Engineer: The target is a DUF771 domain-containing protein from Sporolactobacillus, possibly just one domain of it: MPDVQVIVDNQFLAQEVDKVIGQRLSDMGVGTYWTMQRLEYETGHKRDWIKDHILSDPALFREPRPIAKIVKGQWLFRAKGMSEHLDKLFDQL

The starting binder is an antibody Fv: VH: EVQLQESGAELMKPGASVKISCKATGYISTEAIFEWIKQRPGHSLEWIGEIFSLYPTAYYNEKVKGKVTFTADASSNTAYMQLSSLTSEDSAVYYCARLSDGFQYWGQGTTLTVSS VL: DIELTQSPATLSVTPGDSVSLSCRASQSVSDKLHWYQQKSHESPRLLIKYASTLESGIPSRFSGSGSGTDFTLSINSVETEDFGVYFCQQDNNYPFTFGGGTKLDIK

Modelled complex:
Amino acid sequence: MPDVQVIVDNQFLAQEVDKVIGQRLSDMGVGTYWTMQRLEYETGHKRDWIKDHILSDPALFREPRPIAKIVKGQWLFRAKGMSEHLDKLFDQL
Amino acid sequence: EVQLQESGAELMKPGASVKISCKATGYISTEAIFEWIKQRPGHSLEWIGEIFSLYPTAYYNEKVKGKVTFTADASSNTAYMQLSSLTSEDSAVYYCARLSDGFQYWGQGTTLTVSS
Amino acid sequence: DIELTQSPATLSVTPGDSVSLSCRASQSVSDKLHWYQQKSHESPRLLIKYASTLESGIPSRFSGSGSGTDFTLSINSVETEDFGVYFCQQDNNYPFTFGGGTKLDIK
Repeated sequence: MPDVQVIVDNQFLAQEVDKVIGQRLSDMGVGTYWTMQRLEYETGHKRDWIKDHILSDPALFREPRPIAKIVKGQWLFRAKGMSEHLDKLFDQL
Repeated sequence: EVQLQESGAELMKPGASVKISCKATGYISTEAIFEWIKQRPGHSLEWIGEIFSLYPTAYYNEKVKGKVTFTADASSNTAYMQLSSLTSEDSAVYYCARLSDGFQYWGQGTTLTVSS
Repeated sequence: DIELTQSPATLSVTPGDSVSLSCRASQSVSDKLHWYQQKSHESPRLLIKYASTLESGIPSRFSGSGSGTDFTLSINSVETEDFGVYFCQQDNNYPFTFGGGTKLDIK
């Protein structure tokens, strides 16, 4: 498994964080981003469980469009990609 | 109960490399994130990074970029930290810990001494 | 990086005294603030998780409070076994960071 290091562009990341906040207040859709708090709500598990059992999967980090990454010290997820990933995990139960 | 056993103390010369291990035993934990922490004498604790043991994905403090490499062996529940190009600044106690609602379990610490 | 500032740096007390130790974060860490005790030549031990939740096996004389940026560890009626260094630590943001510590000394 490759090591993952996040190279942070602060200007781009600030814009992405603001976008997620605005979209959470008004949105239902395609292209929205989730925070760790939303993923805790969707899974019913706390962050550290999610990190070990969900975020350990390297498929979430594959370029060029990773589903998960760390942005300005915080986890950020593509909502559609993560939702589909969770559906697959549920099917394995 | 979970126990973390680190490899023994190391005395190294500048420029060398060292690999420290951390083996978890006891009650099996479904939360298998290994944390690595550095403590220099007279200094506070410094988080080095973490590795997920199931599909070993590692995250590093930017301060240790290029110095540290994490690996893990899920079958033996063992994590490894390699430090390269050692200097006197690397002399410290290195702890492994398990992340589970805070750093719940800690290894005994590995003392690394780098001297010329 | 989130800086955690602990105060006081050293606190000298007599067994039986009650004390409060402060930890201030440079920005909000929500409730993702944990407290550890480290005695001489020992590994740290988790005392309080998520600002206020007492870890299993820790005496009830320890308590934690706060959220956001200002956090307090309280020890009601200090015992001789409580002397050592206390660290706060946040894991809300990468990189995870520790405070500089508060040394609790017997007087």

How does it sit?

Analyst: All structures and outcomes here are computed, with no binding measurements behind them. Numbering runs sequentially along each chain. H: and L: mark the heavy and light chains, and unprefixed residues are the target's.

The Fv sits against a helical stretch and neighbouring strands. H:E50 and L:D91 form salt bridges with K51 and R47. H:F52 and H:Y55 cover the area around S56, while H:Y59 and L:Y94 lie against I70 and W75.

Engineer: Round one is H:E50L/L:Y50F. The glutamate pairs with K51, and the tyrosine grazes D48. What happens?

Analyst: A predicted loss, with no reliable pose. Leucine cannot balance the charge of K51, a plausible cause, though the tyrosine's hydroxyl goes too.

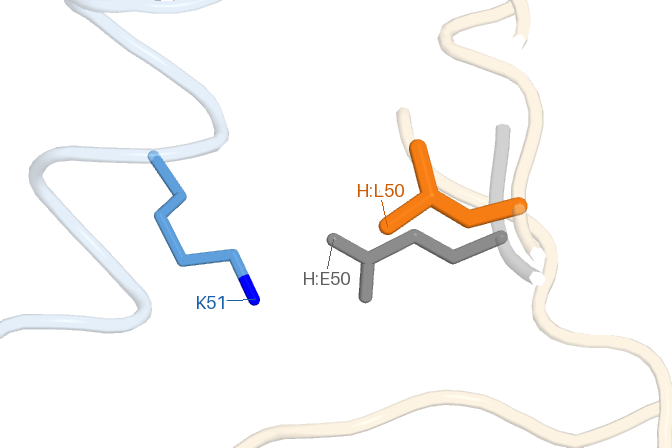
H:E50L overlaid on the earlier pose near K51, with the old side chain gray, the new one orange and target residues blue. Only one of the repeated predictions is pictured each time, with dashes for its possible hydrogen bonds; only those that persist from model to model count as bonds in the text.

Engineer: Next is H:T57L, in CDR-H2, where the threonine makes no lasting contact.

Analyst: This is a predicted gain and becomes the best design so far. The leucine reaches F61, the pose shifts, and H:Y55 leaves D57. A longer nonpolar side chain probably helps by covering the phenyl ring.

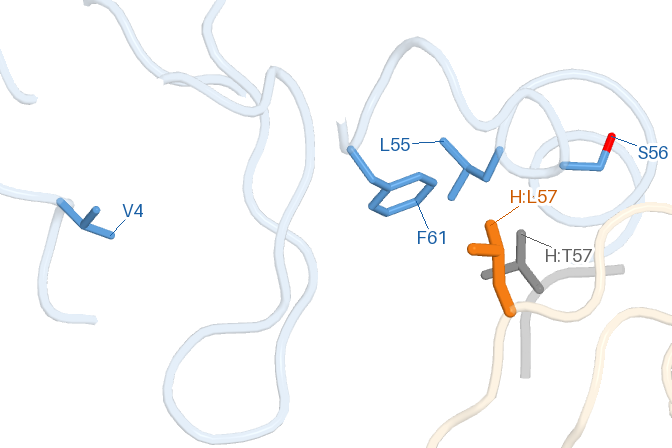
H:T57L with V4, L55, S56 and F61.

Engineer: What about H:Y59M/H:R98K/L:Y50G/L:Y94R? H:Y59 rests on I70, H:R98 pairs with D52, and L:Y50 skims D48. L:Y94 hydrogen-bonds to K51 and the G73 backbone, and lies against I70 and W75.

Analyst: The predicted loss is large, and the pose is uncertain. Arginine brings positive charge beside K51 and removes a well-connected ring, but any of these changes could contribute.

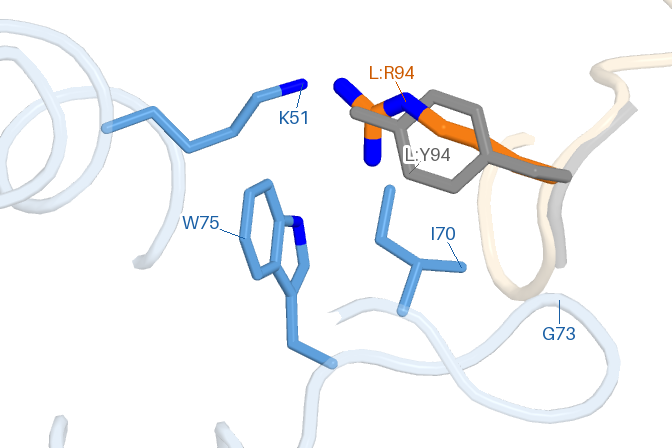
L:Y94R overlaid on the earlier pose, with K51, I70, G73 and W75.

Engineer: Round four is L:K32D/L:D91Y. The lysine brushes R47, while the aspartate has a salt bridge and a backbone hydrogen bond to it.

Analyst: It comes out as a predicted loss, without a dependable pose. An acid in CDR-L1 may be a poor substitute for the one in CDR-L3.

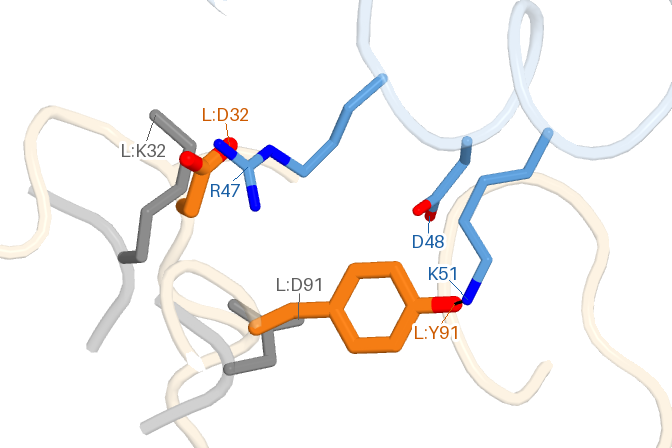
L:K32D/L:D91Y with R47, D48 and K51.

Engineer: Then H:Y55V/H:L99W/L:Y50S/L:F96Y. The heavy-chain residues lie against P58 and D48 respectively, and the light-chain ones only graze D48 and K51.

Analyst: Together they give a predicted gain, and all carry forward. H:V55 meets S56 and F61, H:W99 spreads across R47, D48 and K51, and L:Y96 hydrogen-bonds to K51. L:S50 has no stable contact. Nearby, H:S100 bonds to D48, and H:D101 leaves that acid to pair with R47. Broader packing and better charge matching may both help.

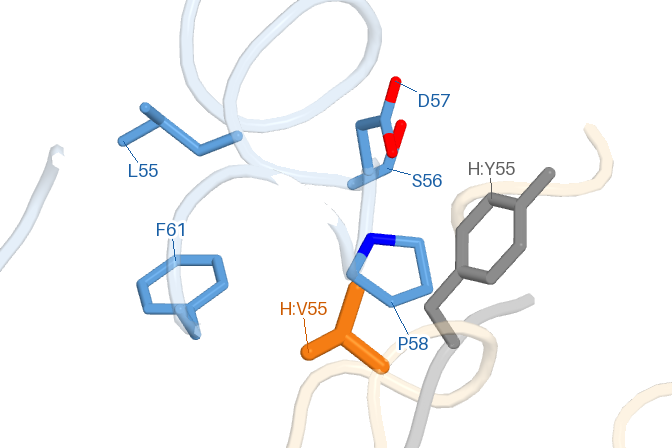
H:Y55V with L55, S56, D57, P58 and F61.

Engineer: How does H:F34M/L:D91Y fare? The phenylalanine has no regular target contact, and the aspartate still holds R47.

Analyst: It brings a large predicted loss, and no trustworthy pose emerges. Losing the salt bridge is a likely factor, although H:F34M could also disturb the antibody's own packing.

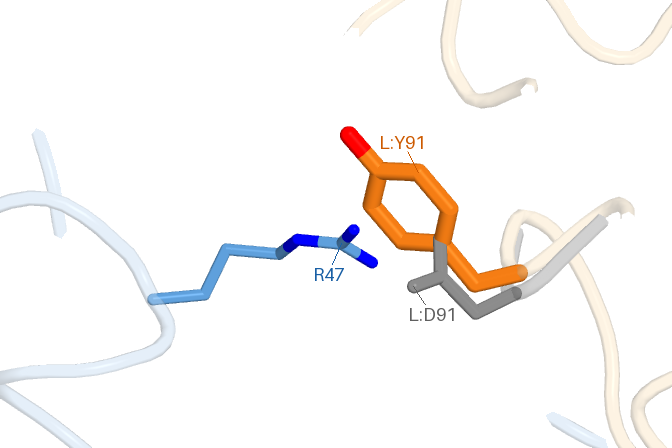
L:D91Y overlaid on the earlier pose beside R47.

Engineer: Round seven is H:I33F/H:D101N. The isoleucine lies against K51, and the aspartate pairs with R47.

Analyst: A predicted gain, so both stay. H:F33 keeps the K51 contact, while H:N101 only brushes R47 and D48. That salt bridge is evidently dispensable. The ring may cover the lysine's hydrocarbon stem better, or a neutral residue may suit the vicinity of D48.

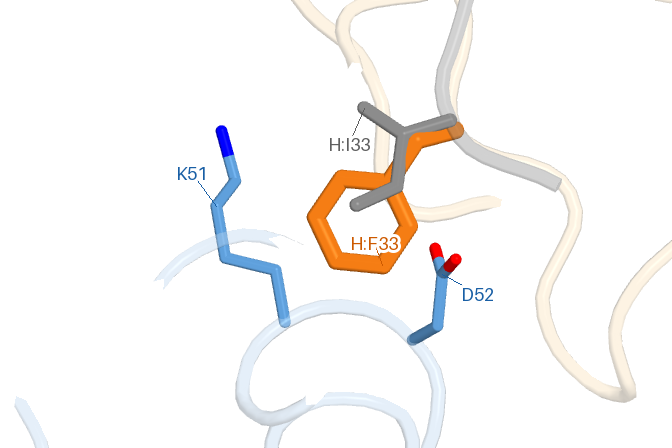
H:I33F with K51 and D52.

Engineer: And H:F52N/H:L54P? The phenylalanine sits against K51 and W75, and the leucine lightly touches S56 and P58.

Analyst: The pair becomes the best design so far with a predicted gain. H:N52 hydrogen-bonds to the L55 backbone, and the proline remains a glancing contact. H:F33 now reaches W75, and H:A32 meets S56. The small amide may make room for the neighbouring ring, while proline may stiffen the loop.

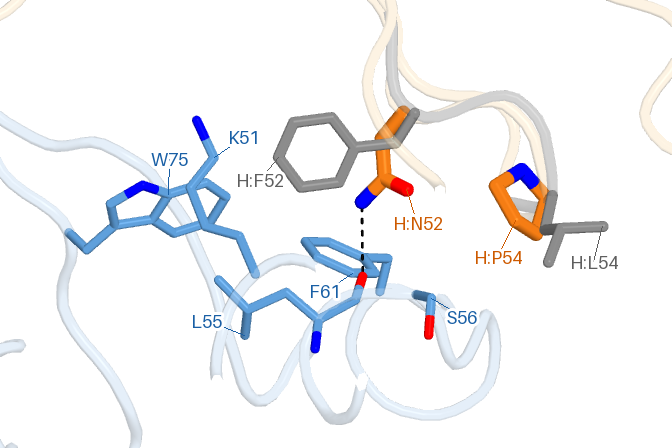
H:F52N/H:L54P with K51, L55, S56, F61 and W75.

Engineer: Round nine is H:E50Y/H:Y59K, replacing the salt-bridge partner of K51 and the ring on I70.

Analyst: The result is a large predicted loss with an unresolved pose. As in round one, K51 loses an acidic partner. A lysine probably also suits the nonpolar I70 poorly.

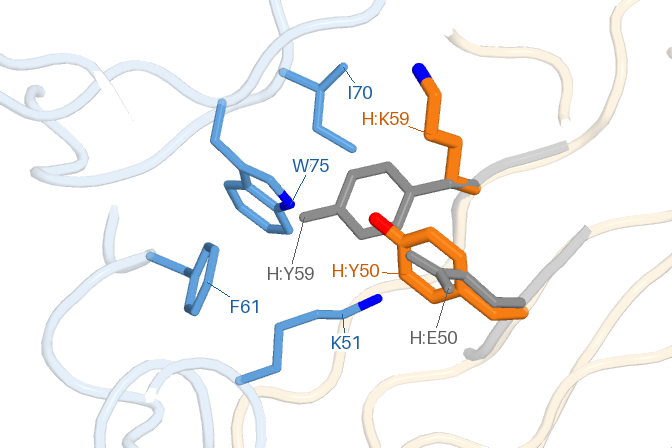
H:E50Y/H:Y59K overlaid on the earlier pose, with K51, F61, I70 and W75.

Engineer: Next, H:F33G/L:Y94F. H:F33 covers K51, L55 and W75. L:Y94 hydrogen-bonds to K51, W75 and the G73 backbone, and rests on I70.

Analyst: Here the predicted loss is large, and the binder cannot be placed reliably. Glycine would leave a hollow, and phenylalanine lacks the tyrosine's hydrogen-bonding hydroxyl. Their shares cannot be separated.

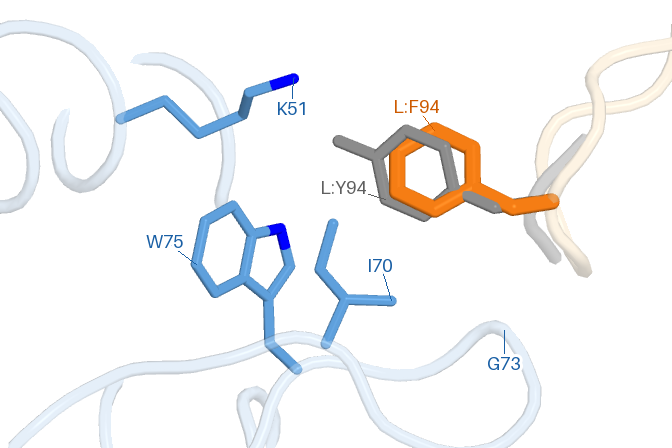
L:Y94F overlaid on the earlier pose, with K51, I70, G73 and W75.

Engineer: What of H:N52L/L:K32D? The asparagine bonds to the L55 backbone, and the lysine lies against R47 despite their like charges.

Analyst: They produce a large predicted loss. L:D32 pairs with R47, and H:L52 touches S56 and F61, but leucine cannot make the asparagine's hydrogen bond. L:Y94 also loses its bond to K51. The new packing and salt bridge apparently fail to compensate.

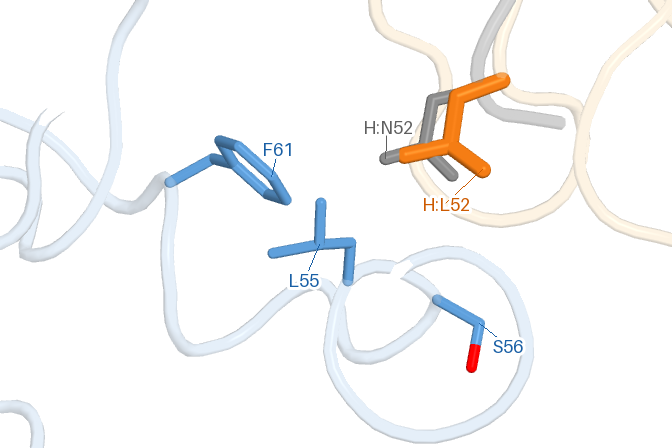
H:N52L with L55, S56 and F61.

Engineer: Round twelve is H:N101S/L:D91P. The asparagine skims R47 and D48, and the aspartate bonds to R47 through both charge and backbone.

Analyst: That amounts to a large predicted loss. Proline keeps the backbone bond but forfeits the salt bridge, and H:S101 makes a backbone bond with D52. H:W99 leaves R47, and H:F33 leaves W75. Although salt bridges appear elsewhere, removing the acid beside R47 again looks costly.

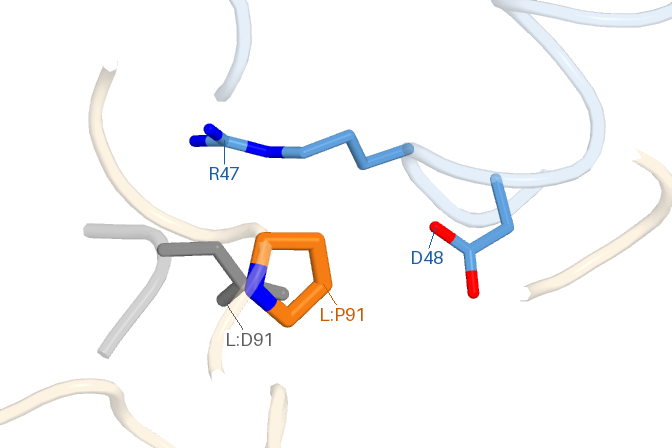
L:D91P with R47 and D48.

Engineer: How about H:Y59F/L:Y96L? The first tyrosine rests on I70, and the second hydrogen-bonds to K51.

Analyst: A predicted loss follows. H:F59 moves to F61 and W75, L:L96 has no lasting contact, and H:F33 slips off L55 and W75. The hydroxyls may help hold this arrangement, though the leucine gives up a ring as well.

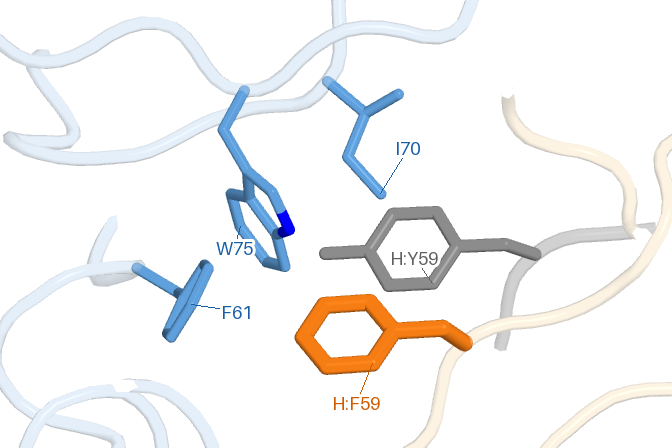
H:Y59F with F61, I70 and W75.

Engineer: Round fourteen is H:L57F/H:Y59W, enlarging the residues on F61 and I70.

Analyst: The larger rings give a predicted loss. H:F57 stays on F61, and H:W59 spans F61, I70 and W75. Crowding is possible, but the contacts do not explain the result.

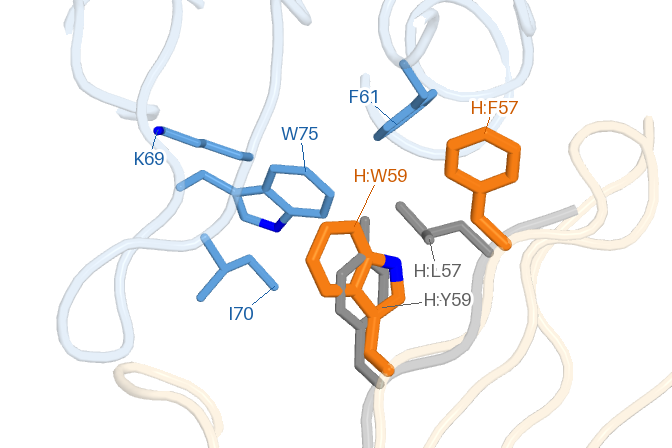
H:L57F/H:Y59W with F61, K69, I70 and W75.

Engineer: Then H:L57P/H:W99I. The leucine touches F61, and the tryptophan covers R47, D48 and K51.

Analyst: This incurs a large predicted loss. Proline still meets F61, but isoleucine reaches only D48, and H:F33 leaves L55. Reduced bulk in CDR-H3 or a strained CDR-H2 could be responsible.

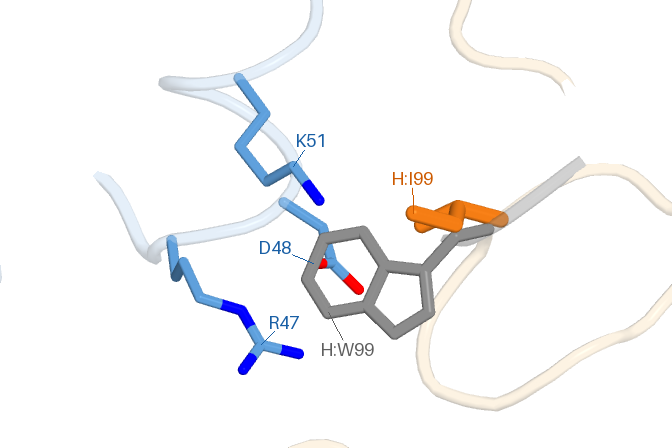
H:W99I with R47, D48 and K51.

Engineer: Round sixteen applies L:K32D/L:D91Y to the best design so far. The lysine now lies against R47, and the aspartate still pairs with it.

Analyst: Again a predicted loss, this time with a pose to read. L:D32 takes over the salt bridge but sits near the like-charged E40. L:Y91 lies against R47 and keeps the backbone bond, while H:W99 loses R47 and K51. Repulsion from E40 may help explain why relocating the acid does not pay.

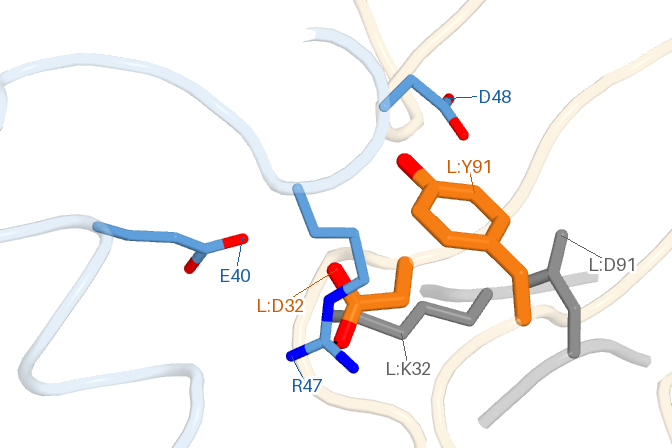
L:K32D/L:D91Y with E40, R47 and D48.

Engineer: And H:S100H/L:S50Y? H:S100 now only grazes D48, and L:S50 has no stable contact.

Analyst: This is a predicted gain, and both changes stay. The restored tyrosine lies against K46 and D48, hydrogen-bonding to D48 and to the backbone of R47 and D48. The histidine just brushes D52. Salt bridges form from H:E35 to K51, L:D31 to K46 and L:K32 to E40, while H:W99 loses R47 and K51. The tyrosine's reach looks the likelier cause, though it is not tested alone.

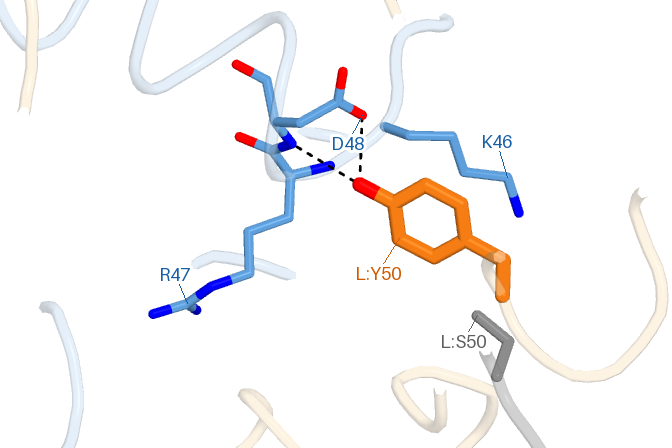
L:S50Y with K46, R47 and D48.

Engineer: Which design is best overall?

Analyst: The one from that round: VH: EVQLQESGAELMKPGASVKISCKATGYISTEAFFEWIKQRPGHSLEWIGEINSPVPLAYYNEKVKGKVTFTADASSNTAYMQLSSLTSEDSAVYYCARWHNGFQYWGQGTTLTVSS VL: DIELTQSPATLSVTPGDSVSLSCRASQSVSDKLHWYQQKSHESPRLLIKYASTLESGIPSRFSGSGSGTDFTLSINSVETEDFGVYFCQQDNNYPYTFGGGTKLDIK

It carries H:I33F/H:F52N/H:L54P/H:Y55V/H:T57L/H:L99W/H:S100H/H:D101N/L:F96Y, with L:Y50 back as it began. The predicted gain over the start is large, and the modelled interface is confident.

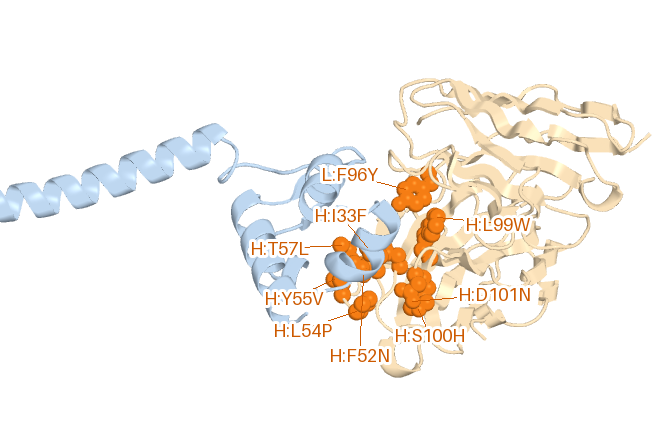
The final complex, with the target pale blue, the binder pale orange and side chains that differ from the start as orange spheres.

Engineer: So what does this target want from a binder?

Analyst: The predictions favor surrounding K51 with acids at H:E35 and H:E50, a ring at H:F33 and a hydroxyl at L:Y96. Around K46, R47 and D48, they favor the aromatics L:Y50 and H:W99, with L:D31 facing K46 and L:K32 facing E40. Keeping L:D91 is also favored, although its final contact with R47 is a backbone hydrogen bond.

F61 suits moderate nonpolar side chains at H:V55 and H:L57, and the L55 backbone suits the small amide of H:N52. I70 favors the tyrosines H:Y59 and L:Y94, the latter also bonding to G73 and W75.

The predictions argue against removing the acids at H:E50 or L:D91, placing an acid at L:K32, shrinking H:F33 or H:W99, and replacing the tyrosines on I70. Only H:T57L is tested alone, so the other preferences are inferred from combined changes.